# Fitting a helical minibinder to a glutaredoxin surface

How do you cover a pair of aromatic rings surrounded by charges of both signs? That is the problem posed by this site on a glutaredoxin family protein from Micrococcaceae, where a phenylalanine and a tryptophan sit among glutamates, aspartates and arginines.

Target sequence: MSDHVHVEVLTKPGCHLCAEALATTEAACAEFGLSYTETNIENDAALLTQFAEEIPVLRINGTVRDFWKFDPARLRRLLAEATGPSAGR

Starting minibinder, 92 residues: SRHQRIPAERRRLMAQQRRKARAAVRELHRVARSKRRIRAVMRRQKASWKEATDQVTPLVDASPSPEAERALDELKEMYRQFMRVVRRLLAQ

Predicted complex (target, then binder):
Amino acid sequence: MSDHVHVEVLTKPGCHLCAEALATTEAACAEFGLSYTETNIENDAALLTQFAEEIPVLRINGTVRDFWKFDPARLRRLLAEATGPSAGR
Amino acid sequence: SRHQRIPAERRRLMAQQRRKARAAVRELHRVARSKRRIRAVMRRQKASWKEATDQVTPLVDASPSPEAERALDELKEMYRQFMRVVRRLLAQ
Repeated sequence: MSDHVHVEVLTKPGCHLCAEALATTEAACAEFGLSYTETNIENDAALLTQFAEEIPVLRINGTVRDFWKFDPARLRRLLAEATGPSAGR
Repeated sequence: SRHQRIPAERRRLMAQQRRKARAAVRELHRVARSKRRIRAVMRRQKASWKEATDQVTPLVDASPSPEAERALDELKEMYRQFMRVVRRLLAQ
């Protein structure tokens, strides 16, 4: 398992798109032997201010790379880049 | 070989969408006193952004590169910034 890649999905209760986004993230992460974190923003004022209207949000190593509907093919490419030879420590 | 044709077309589509995004923000400010008109601009720009994404995504899939991935990031960011203006205007 890779300790260099942090995959995070920001969600909140009542999010209509979150189930599909989480399923896509889980499938892609499993292909790469990675885990991911689901972060509920409901009680975090800073995260709500930034992201409430963009949920679900995909972050990889702290950088937002997708939102609302995640593209499975792109997610695989992003994970391959994050885990590949050119990836930083 | 036409290996440069795909990135050139992607760049053309991105330049076009940048112009459309800037024009959409200008239109929001022109109609800022009417929530109905703001929502109409919002719907048109959402359709425009979806169309651009549908056109660009296959080009990225066909010729992946760091530049191509940055183009998809830029499409997402342009739409996020447009929607921030929409939300600000609807809240006033």

Nothing here is measured: the structures and binding outcomes are all computational predictions. A script chooses the changes, and each variant is built on and compared with the best design so far, called the reference.

## Helix 3 and the charged rim

Problem: What does L72I+Y79W do to affinity for the target?

Solution: It leaves predicted affinity about the same, and the starting design remains the reference. On binder helix 3, I72 rests against target R74 as leucine does, and W79 takes over tyrosine's contacts with target F67 and W68. Each change keeps the side chain's general character, which probably explains the tie.

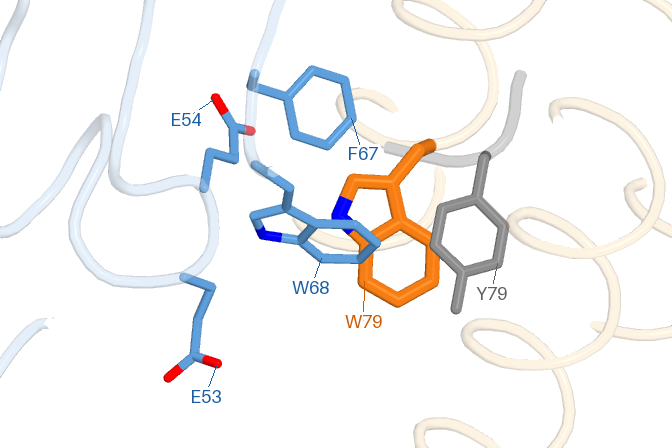
Y79W beside target E53, E54, F67 and W68, with the old side chain gray, the new one orange and target residues blue. Throughout, dashed lines are the polar contacts of just the one model drawn; the discussion ignores those that don't recur across predictions.

Problem: Should R87F be considered a downgrade from the reference?

Solution: Yes, a predicted downgrade, so it is dropped. Binder R87, late in helix 3, only grazes target E54, yet with phenylalanine there the binder cannot be placed reliably. A positive charge near that acid may help, though so faint a contact explains little.

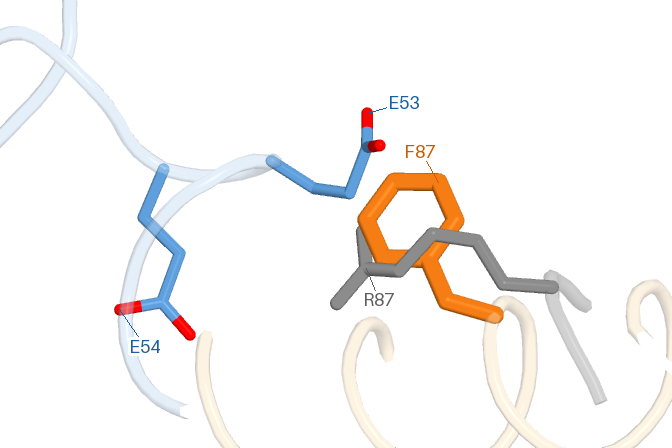
R87F near target E53 and E54.

Problem: Does D61N+M83A gain or lose affinity compared with the reference?

Solution: It gains predicted affinity and becomes the reference. On binder helix 2, D61 forms a salt bridge with target R77, whereas N61 hydrogen bonds to both target D71 and R77. A neutral amide plausibly suits a spot between an acid and a base. Binder T57 also settles against target D71, and binder E69 against target R77. Binder position 83 makes no lasting contact before or after, but neither change is tested alone.

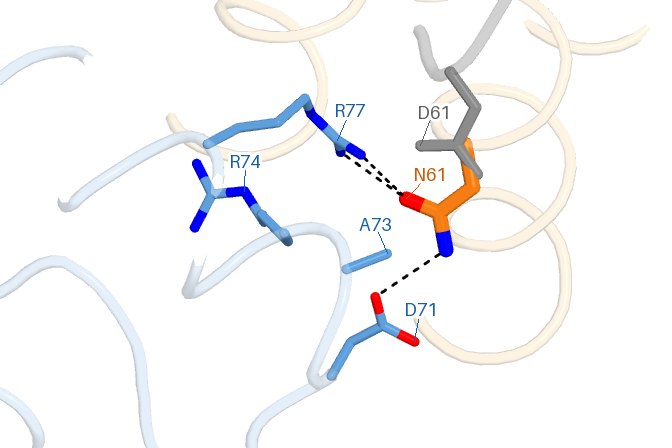
D61N with target D71, A73, R74 and R77.

Problem: What happens to affinity with K46S+D73N?

Solution: Predicted affinity falls, and the reference stands. Binder K46, on helix 2, pairs with target E53 and lies against target W68, while serine hardly reaches that ring. On helix 3, D73N trades salt bridges with target R65 and R74 for a hydrogen bond to R74. Either loss of charge could be responsible.

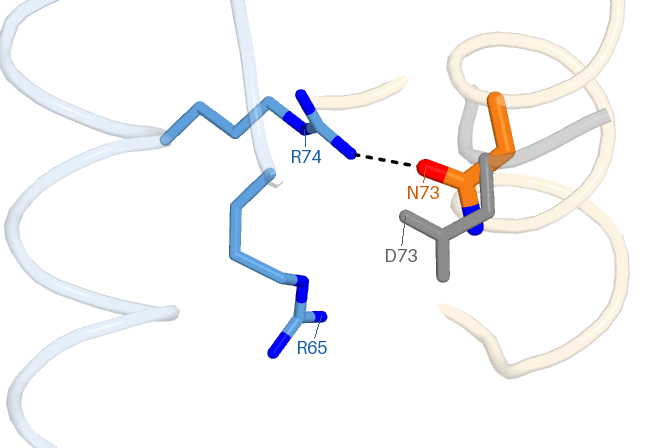
D73N facing target R65 and R74.

## The target strand and its flanks

Problem: Is T57S+K76R+R80Q a downgrade from the reference?

Solution: No, it is essentially a lateral move in predicted affinity, and is not kept. Binder S57 loses most of threonine's contact with target D71. Binder Q80 touches target F67, giving up arginine's salt bridge to target E54 and its contact with V64. Binder R76 keeps lysine's packing against target R65 and F67 and adds packing and a backbone hydrogen bond at target V64, but brings its positive charge close to R65. The gains and losses may cancel.

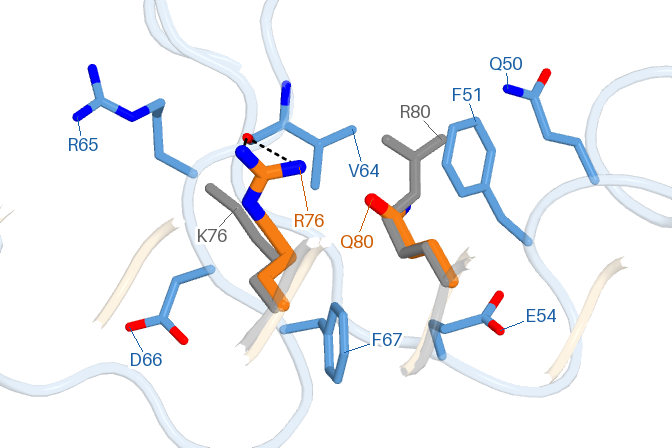
K76R and R80Q with target Q50, F51, E54 and V64 through F67.

Problem: Does T57F+R80G+R87E gain or lose affinity?

Solution: It loses a great deal of predicted affinity and is discarded, with no dependable binding arrangement. In the reference, binder T57 touches target D71, binder R80 pairs with target E54 and leans on V64, and binder R87 brushes target T49 and Q50. Glycine removes the R80 side chain and can weaken a helix, but the added bulk at 57 or reversed charge at 87 could also matter.

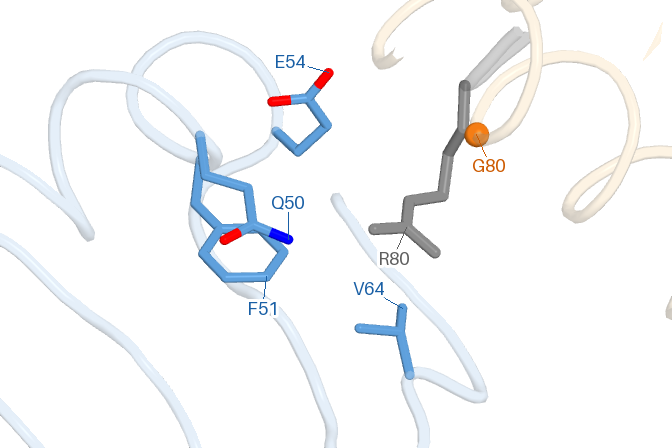
R80G with target Q50, F51, E54 and V64.

Problem: What does K50E+N61F+R87P do to affinity?

Solution: It lowers predicted affinity sharply, and the reference holds. The variant's placement is uncertain, so only the old contacts offer clues. Binder K50 lies against target W68, and binder N61 makes hydrogen bonds to target D71 and R77 that a phenylalanine side chain cannot supply. Proline may also distort helix 3.

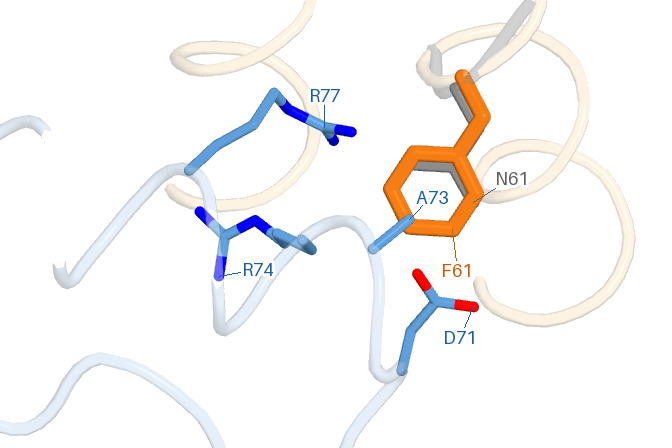
N61F laid onto the earlier design's pose, near target D71, A73, R74 and R77.

Problem: Should K76L count as a downgrade from the reference?

Solution: No, it is a large predicted upgrade and the new reference. On binder helix 3, K76 packs against target R65 and F67, while L76 covers the whole run of target V64, R65, D66 and F67. Binder R87 also gains a hydrogen bond to the backbone of target T49. Leucine probably suits this spot because it offers a broad nonpolar surface without the positive charge that lysine or arginine puts beside target R65.

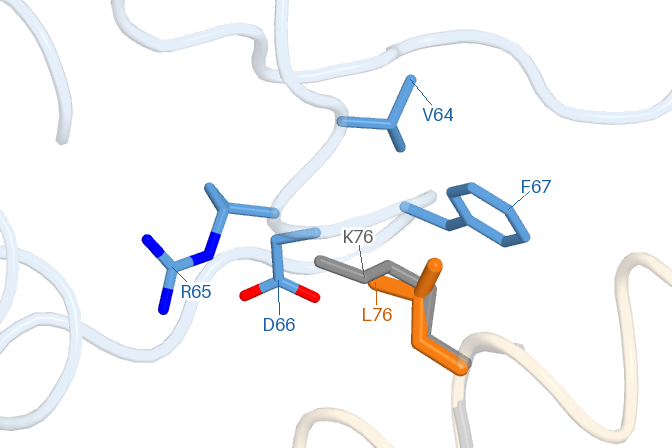
K76L against target V64, R65, D66 and F67.

## Around the target's aromatic pair

Problem: Does Y79F gain or lose affinity compared with the reference?

Solution: It loses predicted affinity by a wide margin and is set aside. Binder Y79 sits against target F67 and W68, and removing just its hydroxyl leaves the complex without a trustworthy model. The contacts do not explain this, since they show no hydrogen bond from that hydroxyl to the target.

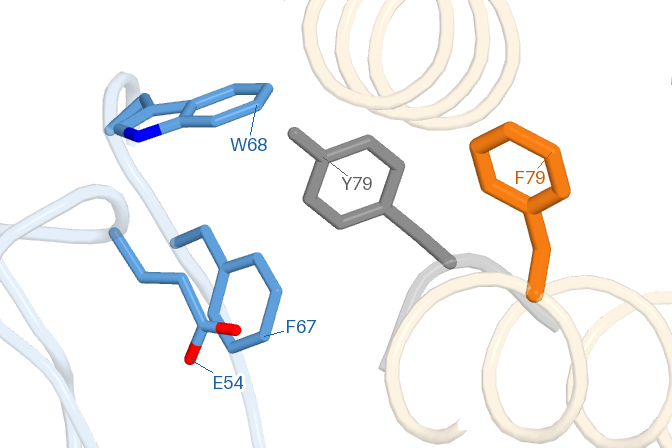
Y79F laid onto the earlier design's pose, beside target E54, F67 and W68.

Problem: How does W49F+Y79F affect affinity?

Solution: It leaves predicted affinity roughly unchanged, so the reference stays. On binder helix 2, W49 touches target F67 and W68, while the smaller F49 touches only W68. Binder F79 keeps both aromatic partners and extends to target E53 and E54. Binder M42 and K46 also engage target E53, although binder L76 loses target V64 and binder R80 loses target F67. W49F thus offsets the cost of Y79F, perhaps by letting the rings repack.

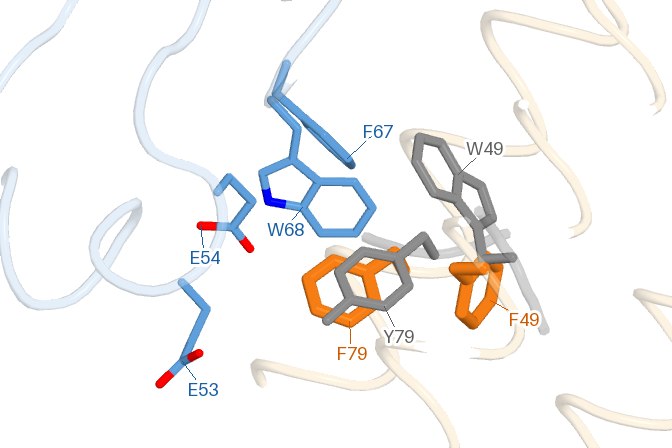
W49F and Y79F with target E53, E54, F67 and W68.

Problem: Is M42L+W49F a step down from the reference?

Solution: No, it is predicted to be a sideways move, and is not carried forward. With Y79 present, binder F49 touches target F67 and W68 just as tryptophan does. Neither side chain at binder position 42, on helix 2, holds a steady contact. Binder K46 gains a salt bridge with target E53 while binder L76 slips off target V64, possibly an even trade.

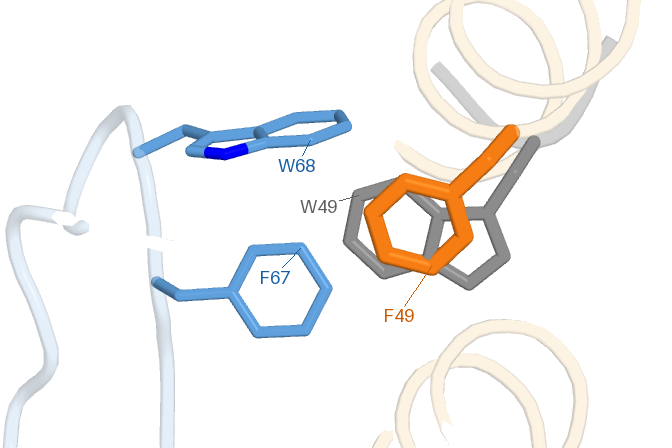
W49F beside target F67 and W68.

Problem: Does R2L+W49F+Y79F gain or lose affinity?

Solution: Neither; predicted affinity is about conserved, and the reference is unchanged. Again binder F49 keeps only target W68, binder F79 spreads onto target E53 and E54, binder M42 and K46 engage target E53, and binder L76 loses target V64. Position 2, on binder helix 1, has no lasting target contact as arginine or leucine, so R2L appears to add little.

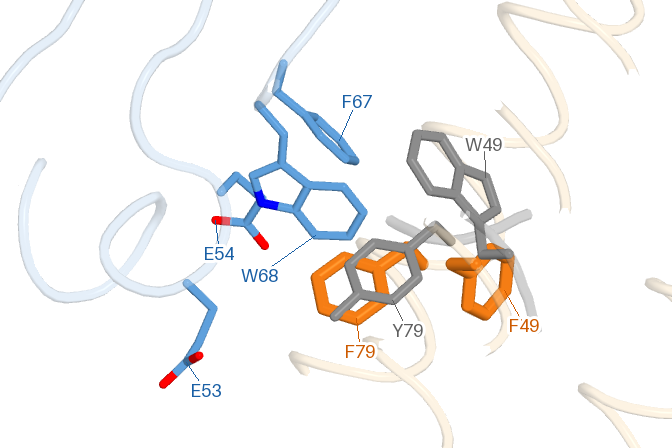
Y79F and W49F among target E53, E54, F67 and W68.

## Helix 2 and its neighbours

Problem: What does K50M+T53L do to affinity for the target?

Solution: It lowers predicted affinity greatly and is rejected. In the reference, binder K50 rests on target W68 and binder T53 has no steady partner. The variant docks differently, with M50 against target R74 and L53 against target R65. Losing lysine's contact with the tryptophan may let the binder shift, but the two changes are not separated here.

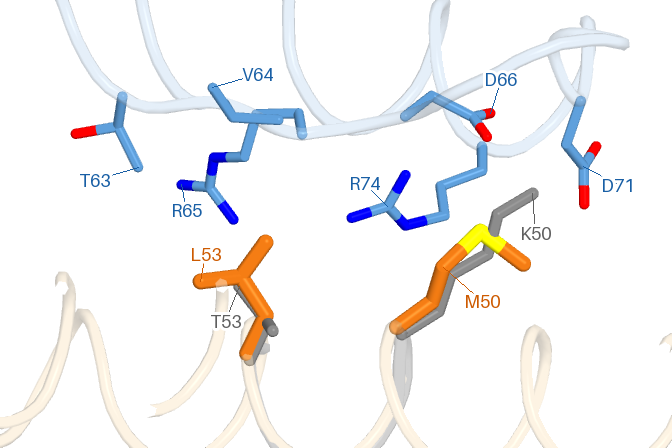
K50M and T53L, with the old binder laid onto the new pose, near target T63 through D66, D71 and R74.

Problem: Should I38V+Y79F be considered a downgrade?

Solution: Yes, a severe predicted downgrade, and it is not kept. Binder I38, on helix 2, makes no steady target contact, while binder Y79 lies against target F67 and W68. As with Y79F alone, no reliable arrangement emerges, which suggests that I38V does nothing to compensate.

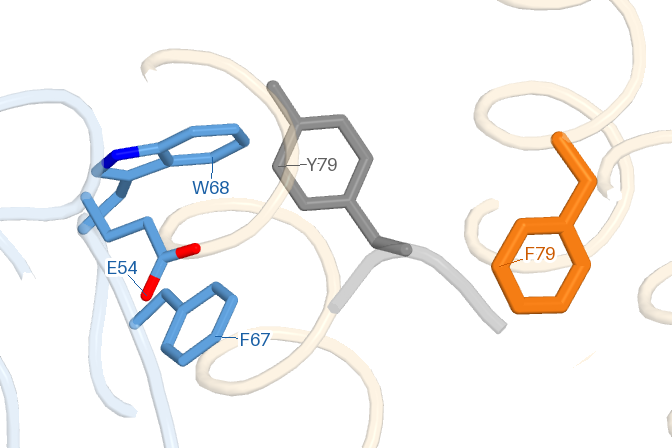
Y79F overlaid on the earlier design's pose, with target E54, F67 and W68.

Problem: Does K46Q+N61Q gain or lose affinity against the reference?

Solution: It loses predicted affinity, and the reference stands. Binder Q46 only skims target W68, where lysine packs against it. Binder Q61 gives up asparagine's hydrogen bonds to target D71 and R77 for faint contact with target A73 and R77, and binder T57 comes off D71. The amide's reach may matter at 61, although K46Q could share the blame.

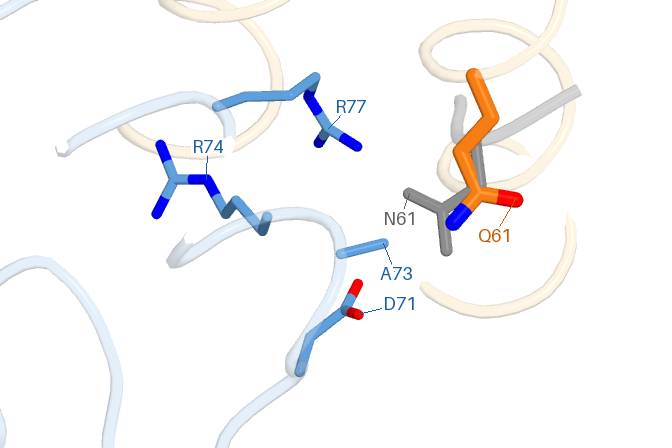
N61Q with target D71, A73, R74 and R77.

Problem: What does H29Y+T53L+Y79F do to affinity?

Solution: It raises predicted affinity, and the variant becomes the reference. Binder L53 packs against target W68, where threonine has no steady contact, and binder F79 spans target E53, E54, F67 and W68. Binder M42 meets target E53, and binder K46 adds a salt bridge to that residue and a hydrogen bond to its backbone. Binder L76 loses target V64, and binder R80 loses target F67.

The pattern resembles W49F+Y79F, so L53 may be another way to accommodate F79 while covering more of target W68. Position 29, on binder helix 1, has no steady target contact before or after, but a contribution from H29Y cannot be excluded.

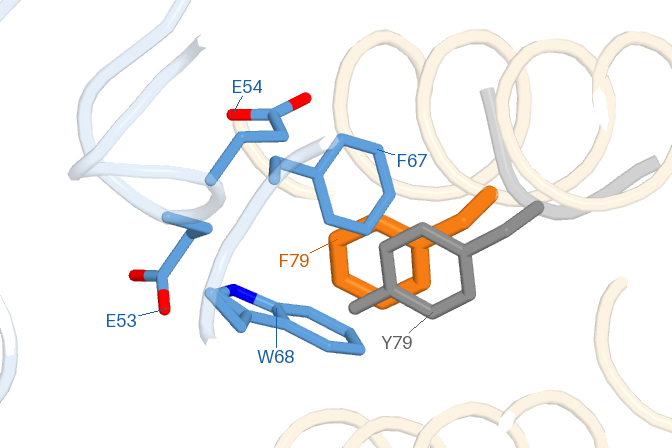
Y79F with target E53, E54, F67 and W68.

## The whole interface

This last variant is the best design overall. It carries H29Y+T53L+D61N+K76L+Y79F+M83A, has a confidently modelled interface, and is predicted to bind far better than the starting design.

Final sequence: SRHQRIPAERRRLMAQQRRKARAAVRELYRVARSKRRIRAVMRRQKASWKEALDQVTPLVNASPSPEAERALDELLEMFRQFARVVRRLLAQ

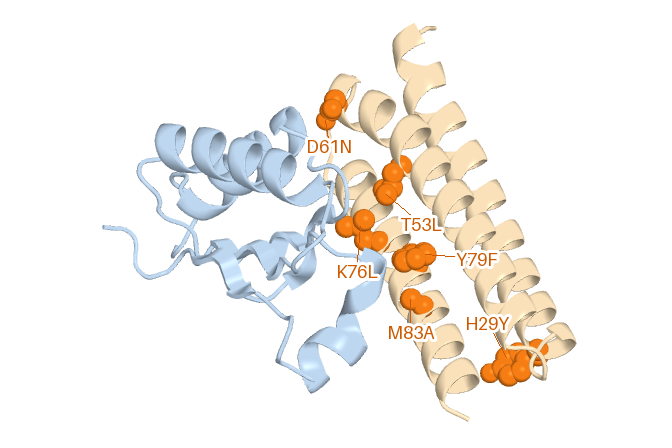
The final complex, with the target pale blue, the binder pale orange and side chains that differ from the start as orange spheres.

At the centre, the predictions favor nonpolar cover for the target's strand and aromatic pair. Leucine at binder position 76 is the clearest lesson, because its benefit appears as a single change. An aromatic ring at binder position 79 meets target F67 and W68, while binder W49, K50 and L53 gather around W68. Phenylalanine at 79 depends on its company: it is tolerated with W49F and favored with H29Y+T53L, but costly alone or with I38V.

At the rim, the favored designs match the target's charges. Binder K46 pairs with target E53, binder R80 and R87 lie by target E54, and the binder acids E69 and D73 between them meet target R65, R74 and R77. A short neutral amide at binder position 61 links target D71 and R77.

The predictions argue against replacing binder R87 with phenylalanine. Less directly, since these changes come in combinations, they also disfavor removing the charges at binder positions 46, 50 and 73, enlarging N61, or putting glycine or proline into helix 3.